Editing an antibody Fv against a Natronomonas HalOD1 domain

The surface covered by this antibody is made of short helices and the loops between them, with hydrophobic side chains set among many acidic ones. It belongs to a HalOD1 output domain-containing protein from Natronomonas.

Target sequence: MTFLLTLIEAIAMAEDKEPDELDLFLEDHISTEAIQHLDDHDSESWMLQFELPSHTVQIAGDGTILIDGDDEQSTD

Starting Fv: VH: EVQLVQSGAEVKKPGESLKISCKGSGYTFTSHWIGWVRQMPGKGLEWMGIINPDYSDTRYSPSFQGQVTISADKSISTAYLQWSSLKASDTAMYYCARIAYLTGEGFFWGQGTLVTVSS VL: DIQMTQSPSSLSASVGDRVTITCRASQSIDKLLNWYQQKPGKAPKLLIYAASSLQSGVPSRFSGSGSGTDFTLTISSLQPEDFATYYCQQSLTSLATFGQGTKVEVK

The predicted pose of the binder on its target:
Amino acid sequence: MTFLLTLIEAIAMAEDKEPDELDLFLEDHISTEAIQHLDDHDSESWMLQFELPSHTVQIAGDGTILIDGDDEQSTD
Amino acid sequence: EVQLVQSGAEVKKPGESLKISCKGSGYTFTSHWIGWVRQMPGKGLEWMGIINPDYSDTRYSPSFQGQVTISADKSISTAYLQWSSLKASDTAMYYCARIAYLTGEGFFWGQGTLVTVSS
Amino acid sequence: DIQMTQSPSSLSASVGDRVTITCRASQSIDKLLNWYQQKPGKAPKLLIYAASSLQSGVPSRFSGSGSGTDFTLTISSLQPEDFATYYCQQSLTSLATFGQGTKVEVK
């Protein structure tokens, strides 16, 4: 689907929930527009880390998403 | 099957209070946010605010902040929309909906509650 | 808030016509856009979700396209039951917003 959907799916997986069962909104913790701009950037040489109430999230220009250090995207 | 069943139509006078309800069934009520949408006669859809019914966290659209109260009673799987003092301009259809955030899916809607406020 | 602008506000059409309705978002919403049909006194009925996915039970004459800021709902051959008002809605944010609606009327 989209990078933002992939991100919310990774967070949901870390909580053993479906994405529509999460009780958080990304816009409360990080600018989703800024994430989209980073994802659209020509260079992949960036990393962003931010905090959710119960998680540390790391995302990178190569498409890596880590929730509390775990790679939720490394599986196909 | 997911269902949202709203309370019946209301005819009120300006200055009166009102509380309308939305009862959810067919899913775990506390697992999803519920929102309220206003539709004035002949007009479009305006969302008013949302609530997490598990711990009653609410978020209002700026236009409706301080104008209405959104609440929930999870023990009976019910969300509420409440006015302390109705105005004629509150005449509208009011829908509740189950929110589908970032999933690309649509909302599940209640059948609507018509509120008529006239002298 | 993300503004959703529909065009046209209304249109007149005959049974059999191809009808096209557009929706523009004030910022990218990716494919997080829904289309609803509403008839007087009824709740909105979901037609299209995720910009282009047809909801179960919706006739195949309805289709959606677009990504980013520009989206289109198409009715390939208008039927008598399709005279209604159509709304787009973005679902990127918790405070989802609707377009102002497009009324499709009999010519």

All structures and binding outcomes here are computed, not measured. Numbering runs sequentially along each chain rather than by an antibody scheme. Binder residues are labelled heavy or light, and the rest belong to the target.

At the start, heavy W33, I50, R59 and Y101 and light S94 gather around target F25. Heavy CDR3 also reaches I8, P19 and D20, while light D30 rests against T2. Each candidate is built on the baseline, the best design so far, and compared with it.

Candidate 1. Predicted affinity after heavy H32P, W33R and L102A stands far below that of the baseline. Heavy H32 was hydrogen-bonded to the D20 backbone, W33 lay against F25 and L102 against I8. The edits remove a hydrogen-bond donor and much hydrophobic surface, which may explain why no reliable binding arrangement emerges.

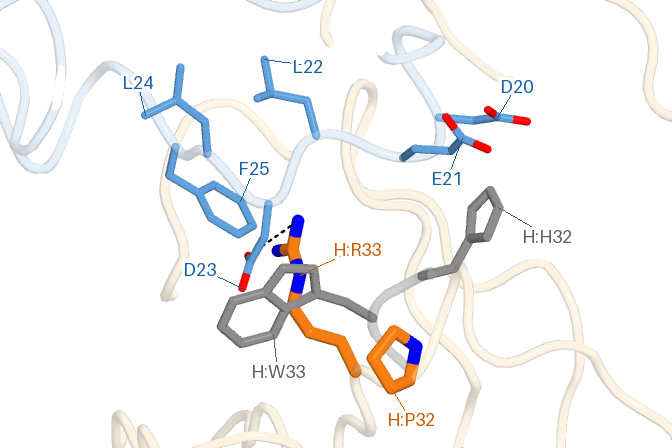
Heavy W33R and H32P near target D20, D23 and F25, with old side chains gray, new ones orange and target residues blue. Dashes in these pictures mark polar contacts in a single prediction; the text counts only contacts that most of the models share.

Candidate 2. When heavy Y55Q and light A50L, T93I and S94G are introduced, the modelled complex is much weaker. Its geometry is uncertain. Heavy Y55 and light A50 had no stable contacts, but light T93 touched E27, and light S94 gripped E27 through both backbone and side chain. Glycine lacks that hydroxyl, a plausible cost.

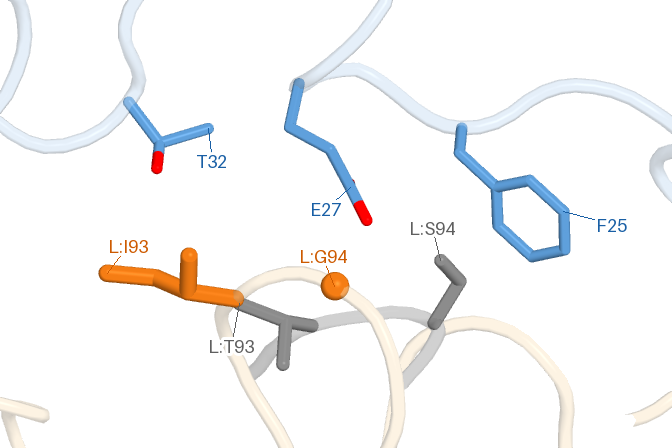
Light S94G and T93I overlaid on the earlier pose, beside target F25, E27 and T32.

Candidate 3. For binding the target, heavy T103S with light D30Y and K31Y is predicted to make the Fv far inferior to the baseline. Heavy T103 sat against P19 and D20, and the two light residues lay near T2. A pair of tyrosines might crowd the target's N-terminus, though the model offers no dependable placement to check this.

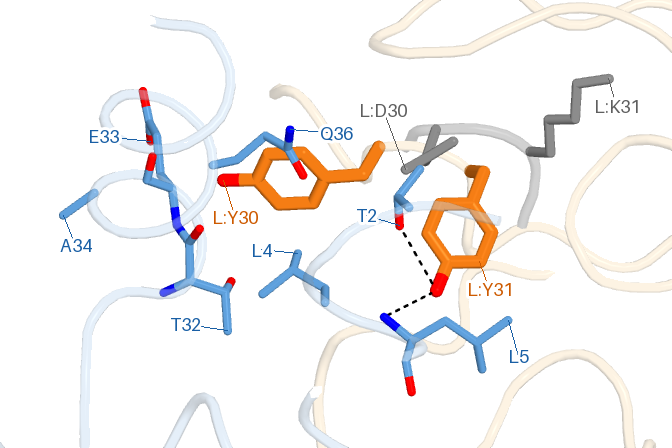
Light D30Y and K31Y near target T2, L4, L5 and Q36.

Candidate 4. The sequence containing heavy H32Y and light Q27R, D30A and T93I is expected to bind much more loosely. The original residues met D20, E33 (faintly), T2 and E27, respectively. With edits so scattered and no convincing docked structure, the loss cannot be traced to any one of them.

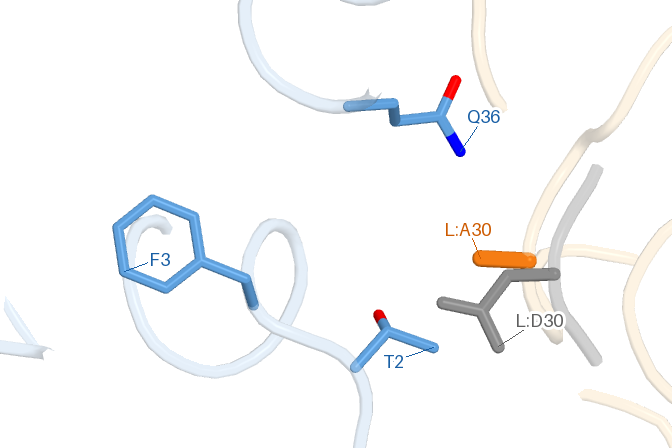
Light D30A with target T2, F3 and Q36.

Candidate 5. Computed affinity after heavy W33M, heavy T103A and light D30W falls below the baseline's. The binder shifts, and the new tryptophan spreads over M1, L4, T32, E33 and Q36, hydrogen-bonding to T32. Meanwhile heavy M33 touches D23 instead of F25, heavy A103 lets go of P19 and D20, and heavy I50 and R59 both leave F25. New contacts at the edge apparently do not repay a loosened hold on that ring.

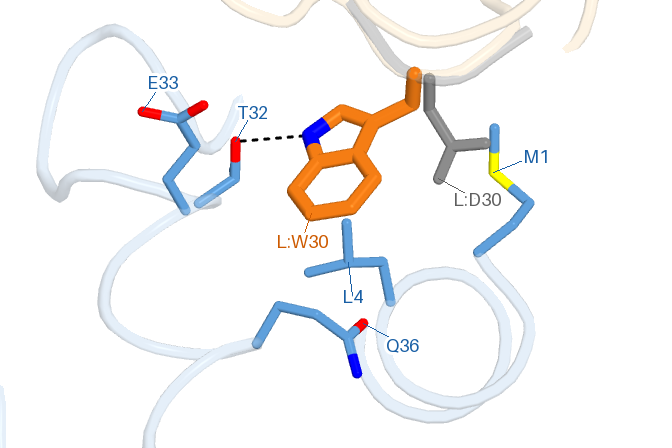
Light D30W with target M1, L4, T32, E33 and Q36, the old binder overlaid on the new pose.

Candidate 6. With heavy L102Y, T103M and G106R and light K31A, the predicted complex is tighter. Heavy position 106, previously out of contact, now forms salt bridges with D20 and E21 and reaches E18. Heavy Y102 gives up I8 and only grazes P19, heavy M103 has no stable partner, and light A31 brushes T2 and L5. Arginine facing an acidic cluster is the likeliest source of the gain, although it is not tested alone. All four edits enter the baseline.

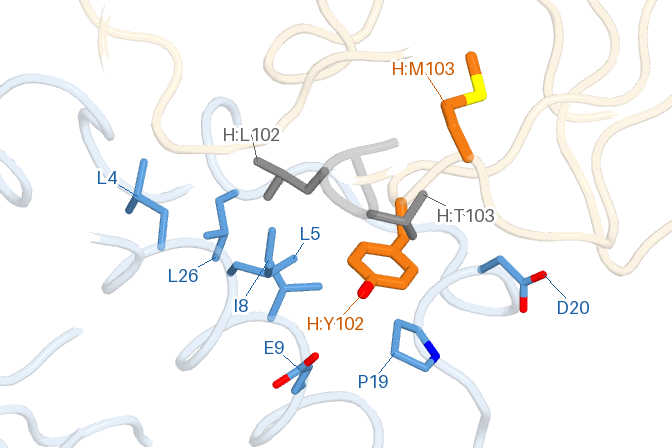
Heavy L102Y and T103M near target L5, I8, P19 and D20.

Candidate 7. Heavy H32K, A100R and G104N with light D30I leave the binder far inferior to the baseline in predicted binding. No trustworthy complex results, despite the added positive charge near D20. In the baseline, light D30 now hydrogen-bonds to the backbone of F3 and L4. Aspartate suits the exposed amide groups at the start of a helix, and isoleucine's side chain cannot accept such bonds.

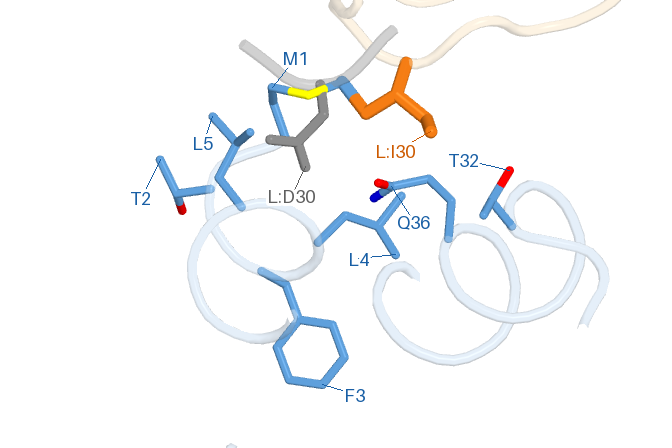
Light D30I beside target T2, F3, L4 and L5.

Candidate 8. The sequence containing heavy I99F, heavy Y101P and light T93N binds more tightly in the model. Heavy F99 reaches F25, which isoleucine did not, and heavy P101 keeps the contact that tyrosine had with that ring. Light N93 withdraws from E27, and heavy R59 leaves F25. Elsewhere, light A31 and A50 settle against L5, and the heavy E105 backbone bonds to D20. Proline may help by stiffening the loop, but the credit is shared. This becomes the baseline.

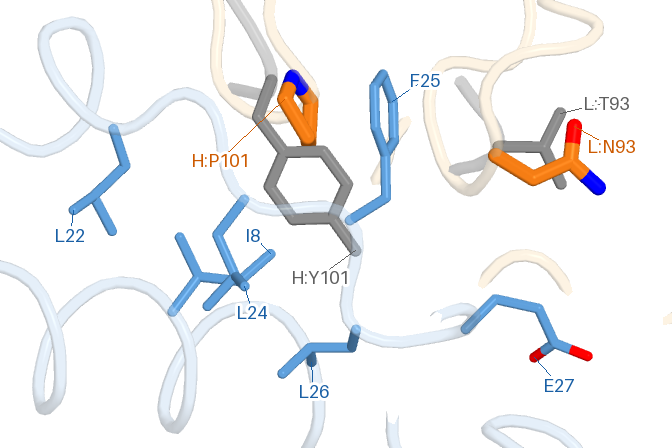
Heavy Y101P and light T93N around target L24, F25, L26 and E27.

Candidate 9. Predicted affinity after heavy H32D, heavy E105R and light L92Y stands far below that of the baseline. Heavy H32 and E105 each made a hydrogen bond with D20, and light L92 lay against T32. The edits rearrange the charges beside D20 and enlarge a light-chain contact, but the resulting structure is too uncertain to show which matters.

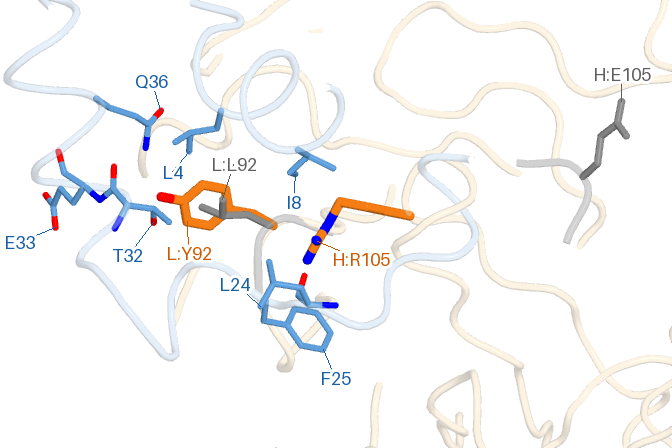
Heavy E105R and light L92Y overlaid on the earlier pose, with target L4, F25, T32, E33 and Q36.

Candidate 10. When heavy H32D, heavy E105R and light L92Y are introduced together with light A96R, the modelled complex is tighter. Light Y92 extends beyond the old T32 contact to cover L4, E33 and Q36, hydrogen-bonding to T32, Q36 and the E33 backbone. Heavy R105 rests against D20, while heavy D32 scarcely reaches it. Heavy R59 returns to F25, joined by heavy Y102, as heavy F99 recedes.

Light A96R is the only difference from candidate 9, so it accounts for the reversal in this setting. Yet it has no stable target contact, and any effect on loop shape or overall charge is conjecture. All four edits are kept.

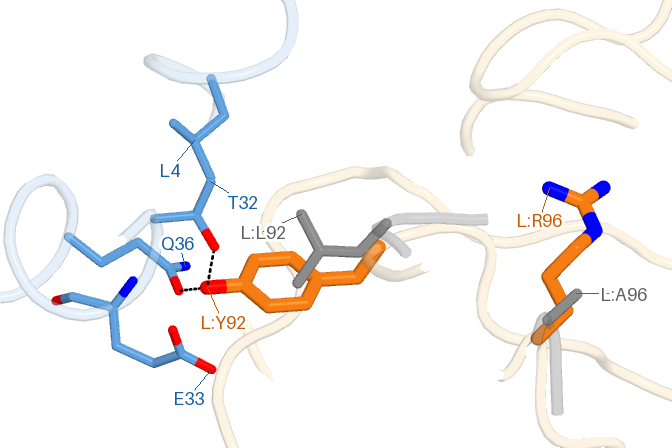
Light L92Y and A96R, with target L4, T32, E33 and Q36.

Candidate 11. Heavy M103L with light I29K, Y92W and S94R is expected to make the binder far inferior to the baseline. The model cannot place it with confidence. Heavy M103 had come to span L5, P19 and D20, while light I29 only brushed Q36. The other two edits remove the hydroxyls of light Y92 and S94, and bulkier replacements probably cannot reproduce their hydrogen bonds around T32 and E27.

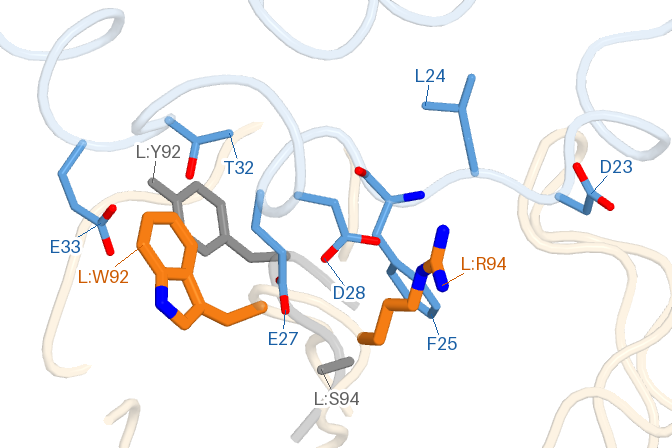
Light Y92W and S94R overlaid on the earlier pose, near target F25, E27, T32 and E33.

Candidate 12. The sequence containing heavy A100P, heavy Y102R and light S94D is predicted to bind much more loosely. No clear docking survives. Heavy A100 touched D20, and heavy Y102 lay against I8 and F25 while bonding to the L26 backbone. Arginine would bring charge into that hydrophobic patch, and aspartate at light 94 would face the like-charged E27. Either could be costly.

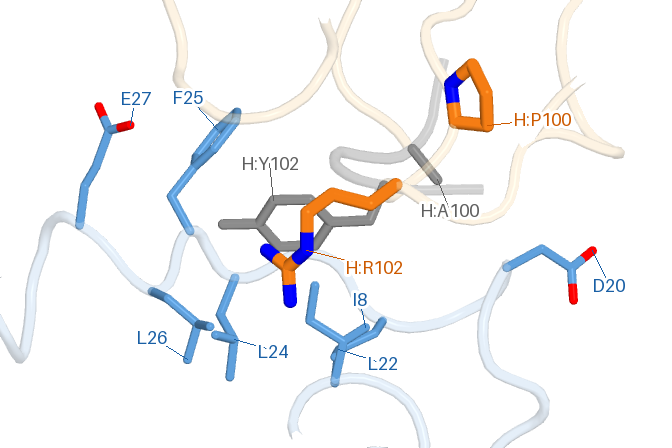
Heavy Y102R and A100P overlaid on the earlier pose, among target I8, D20, F25 and L26.

Candidate 13. Computed affinity after heavy R106D and light S28R, Y92N and N93D is lower than the baseline's. Light R28 gains a salt bridge to D40 and still bonds to Q36. However, heavy D106 and light D93 put negative charge beside D20 and E27. Light N92 keeps a hydrogen bond to T32 but loses the tyrosine's broad coverage. Repulsion and lost packing seem to outweigh the new bridge.

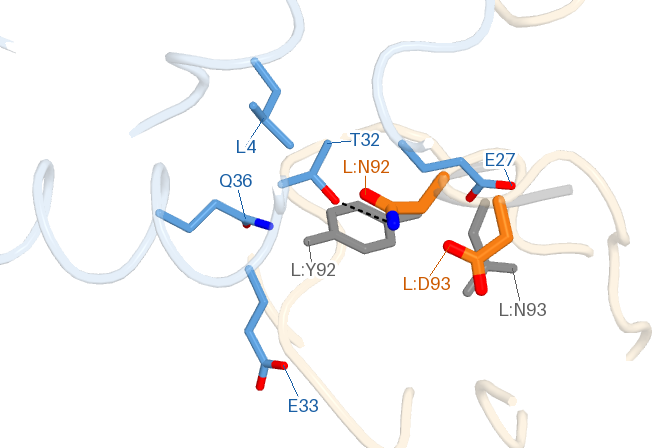
Light Y92N and N93D with target L4, E27, T32, E33 and Q36.

Candidate 14. Once heavy R59K, Y102L and M103F and light D30W are introduced, the predicted complex is much weaker. Its arrangement is unresolved. Heavy R59 combined F25 packing with salt bridges to E27 and D28, a reach that lysine may not match. The edits also remove the heavy Y102 hydroxyl, swap flexible heavy M103 for a rigid ring, and take away the light D30 carboxylate that capped the backbone from F3 to L5.

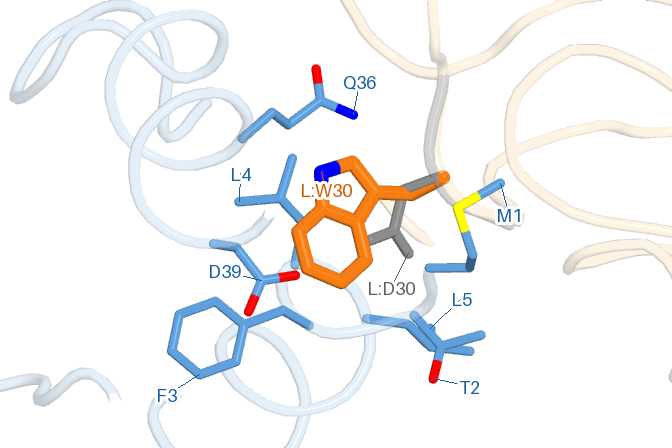
Light D30W overlaid on the earlier pose, near target T2, F3, L4 and L5.

Candidate 15. In modelled binding, heavy Y102D with light D30N and L32M makes the Fv far inferior to the baseline. It yields no credible bound structure. Heavy Y102 and light L32 both lay against I8, where aspartate is presumably a poor neighbour. Asparagine at light 30 keeps the shape of the helix cap but not its charge. Its own cost cannot be separated from the others.

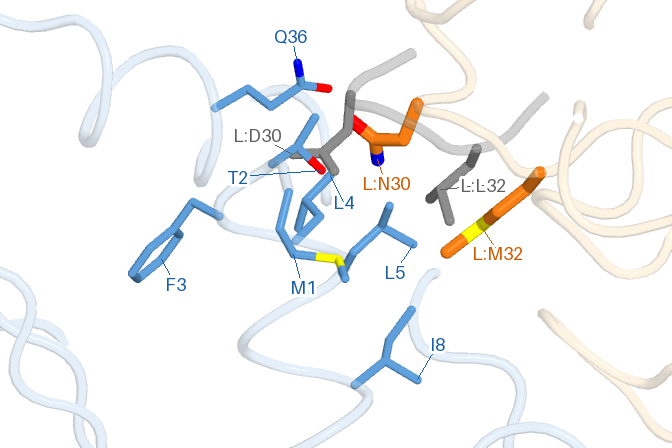
Light D30N and L32M beside target F3, L4, L5 and I8.

Candidate 16. The sequence containing heavy D32S, F99N and A100T is expected to bind more loosely. Heavy positions 32 and 99 lose their faint contacts with D20 and F25, while heavy T100 still touches D20. Heavy W33 and N52 hydrogen-bond to D23, but W33 loses its bond to that residue's backbone, heavy I50 leaves F25 and heavy R105 leaves D20. The edited residues may matter mainly by positioning their neighbours.

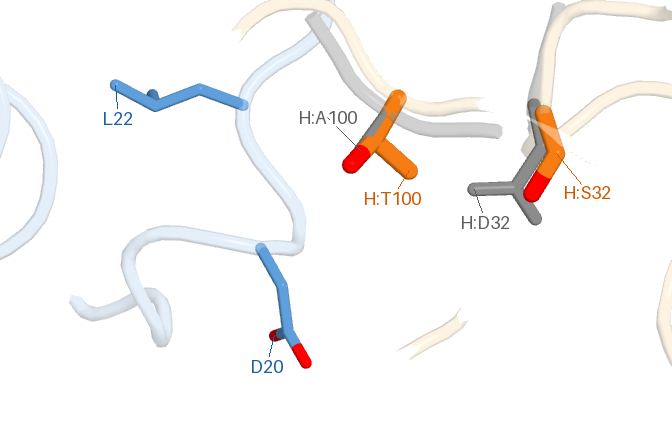
Heavy A100T and D32S with target D20 and L22.

Candidate 17. Predicted affinity after heavy N52V, heavy F99P and light N93F stands far below that of the baseline. Light F93 trades a marginal E27 contact for packing against E33, and the heavy edits lose slight contacts with D23 and F25. More telling, perhaps, heavy W33 loses the D23 backbone, heavy R59 leaves F25, and heavy D32 comes close to the like-charged D23.

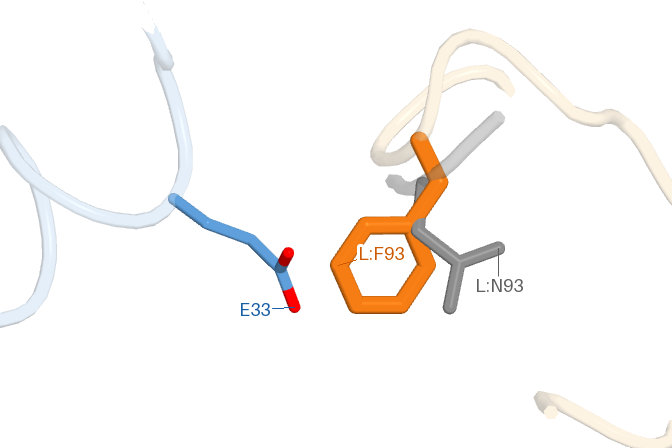
Light N93F with target E33, the old binder overlaid on the new pose.

The best design overall is candidate 10, which has a confidently modelled interface and is predicted to bind far better than the starting Fv. It carries heavy H32D, I99F, Y101P, L102Y, T103M, E105R and G106R, and light K31A, L92Y, T93N and A96R.

Final Fv: VH: EVQLVQSGAEVKKPGESLKISCKGSGYTFTSDWIGWVRQMPGKGLEWMGIINPDYSDTRYSPSFQGQVTISADKSISTAYLQWSSLKASDTAMYYCARFAPYMGRRFFWGQGTLVTVSS VL: DIQMTQSPSSLSASVGDRVTITCRASQSIDALLNWYQQKPGKAPKLLIYAASSLQSGVPSRFSGSGSGTDFTLTISSLQPEDFATYYCQQSYNSLRTFGQGTKVEVK

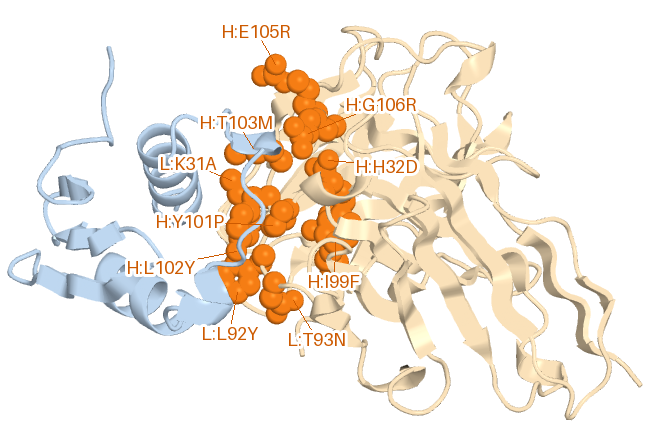
The whole final complex, with the target pale blue, the binder pale orange and side chains that differ from the start as orange spheres.

The predictions favor a binder that encloses target F25 with rings and nonpolar surface, here from heavy W33, I50, P101 and Y102. Heavy R59 adds to that enclosure while pairing with E27 and D28. The neighbouring L5, I8 and P19 suit hydrophobic partners such as heavy M103 and light L32 and A50, and the acidic D20 and E21 suit arginines at heavy 105 and 106.

On the light chain, they favor well-placed polar groups: aspartate at 30 against the start of the first helix, tyrosine at 92 across T32, E33 and Q36, and serine at 94 beside E27. Arginine at light 96 is favored too, although its contacts do not say why.

The changes to avoid are those that loosen the hold on F25, replace light D30 or S94, put charge at heavy 102, or add acids at heavy 106 and light 93. Positive charge alone is no guarantee on this acidic target, since several candidates that add it fare much worse. Because edits came in groups, most of these preferences remain inferences about individual positions.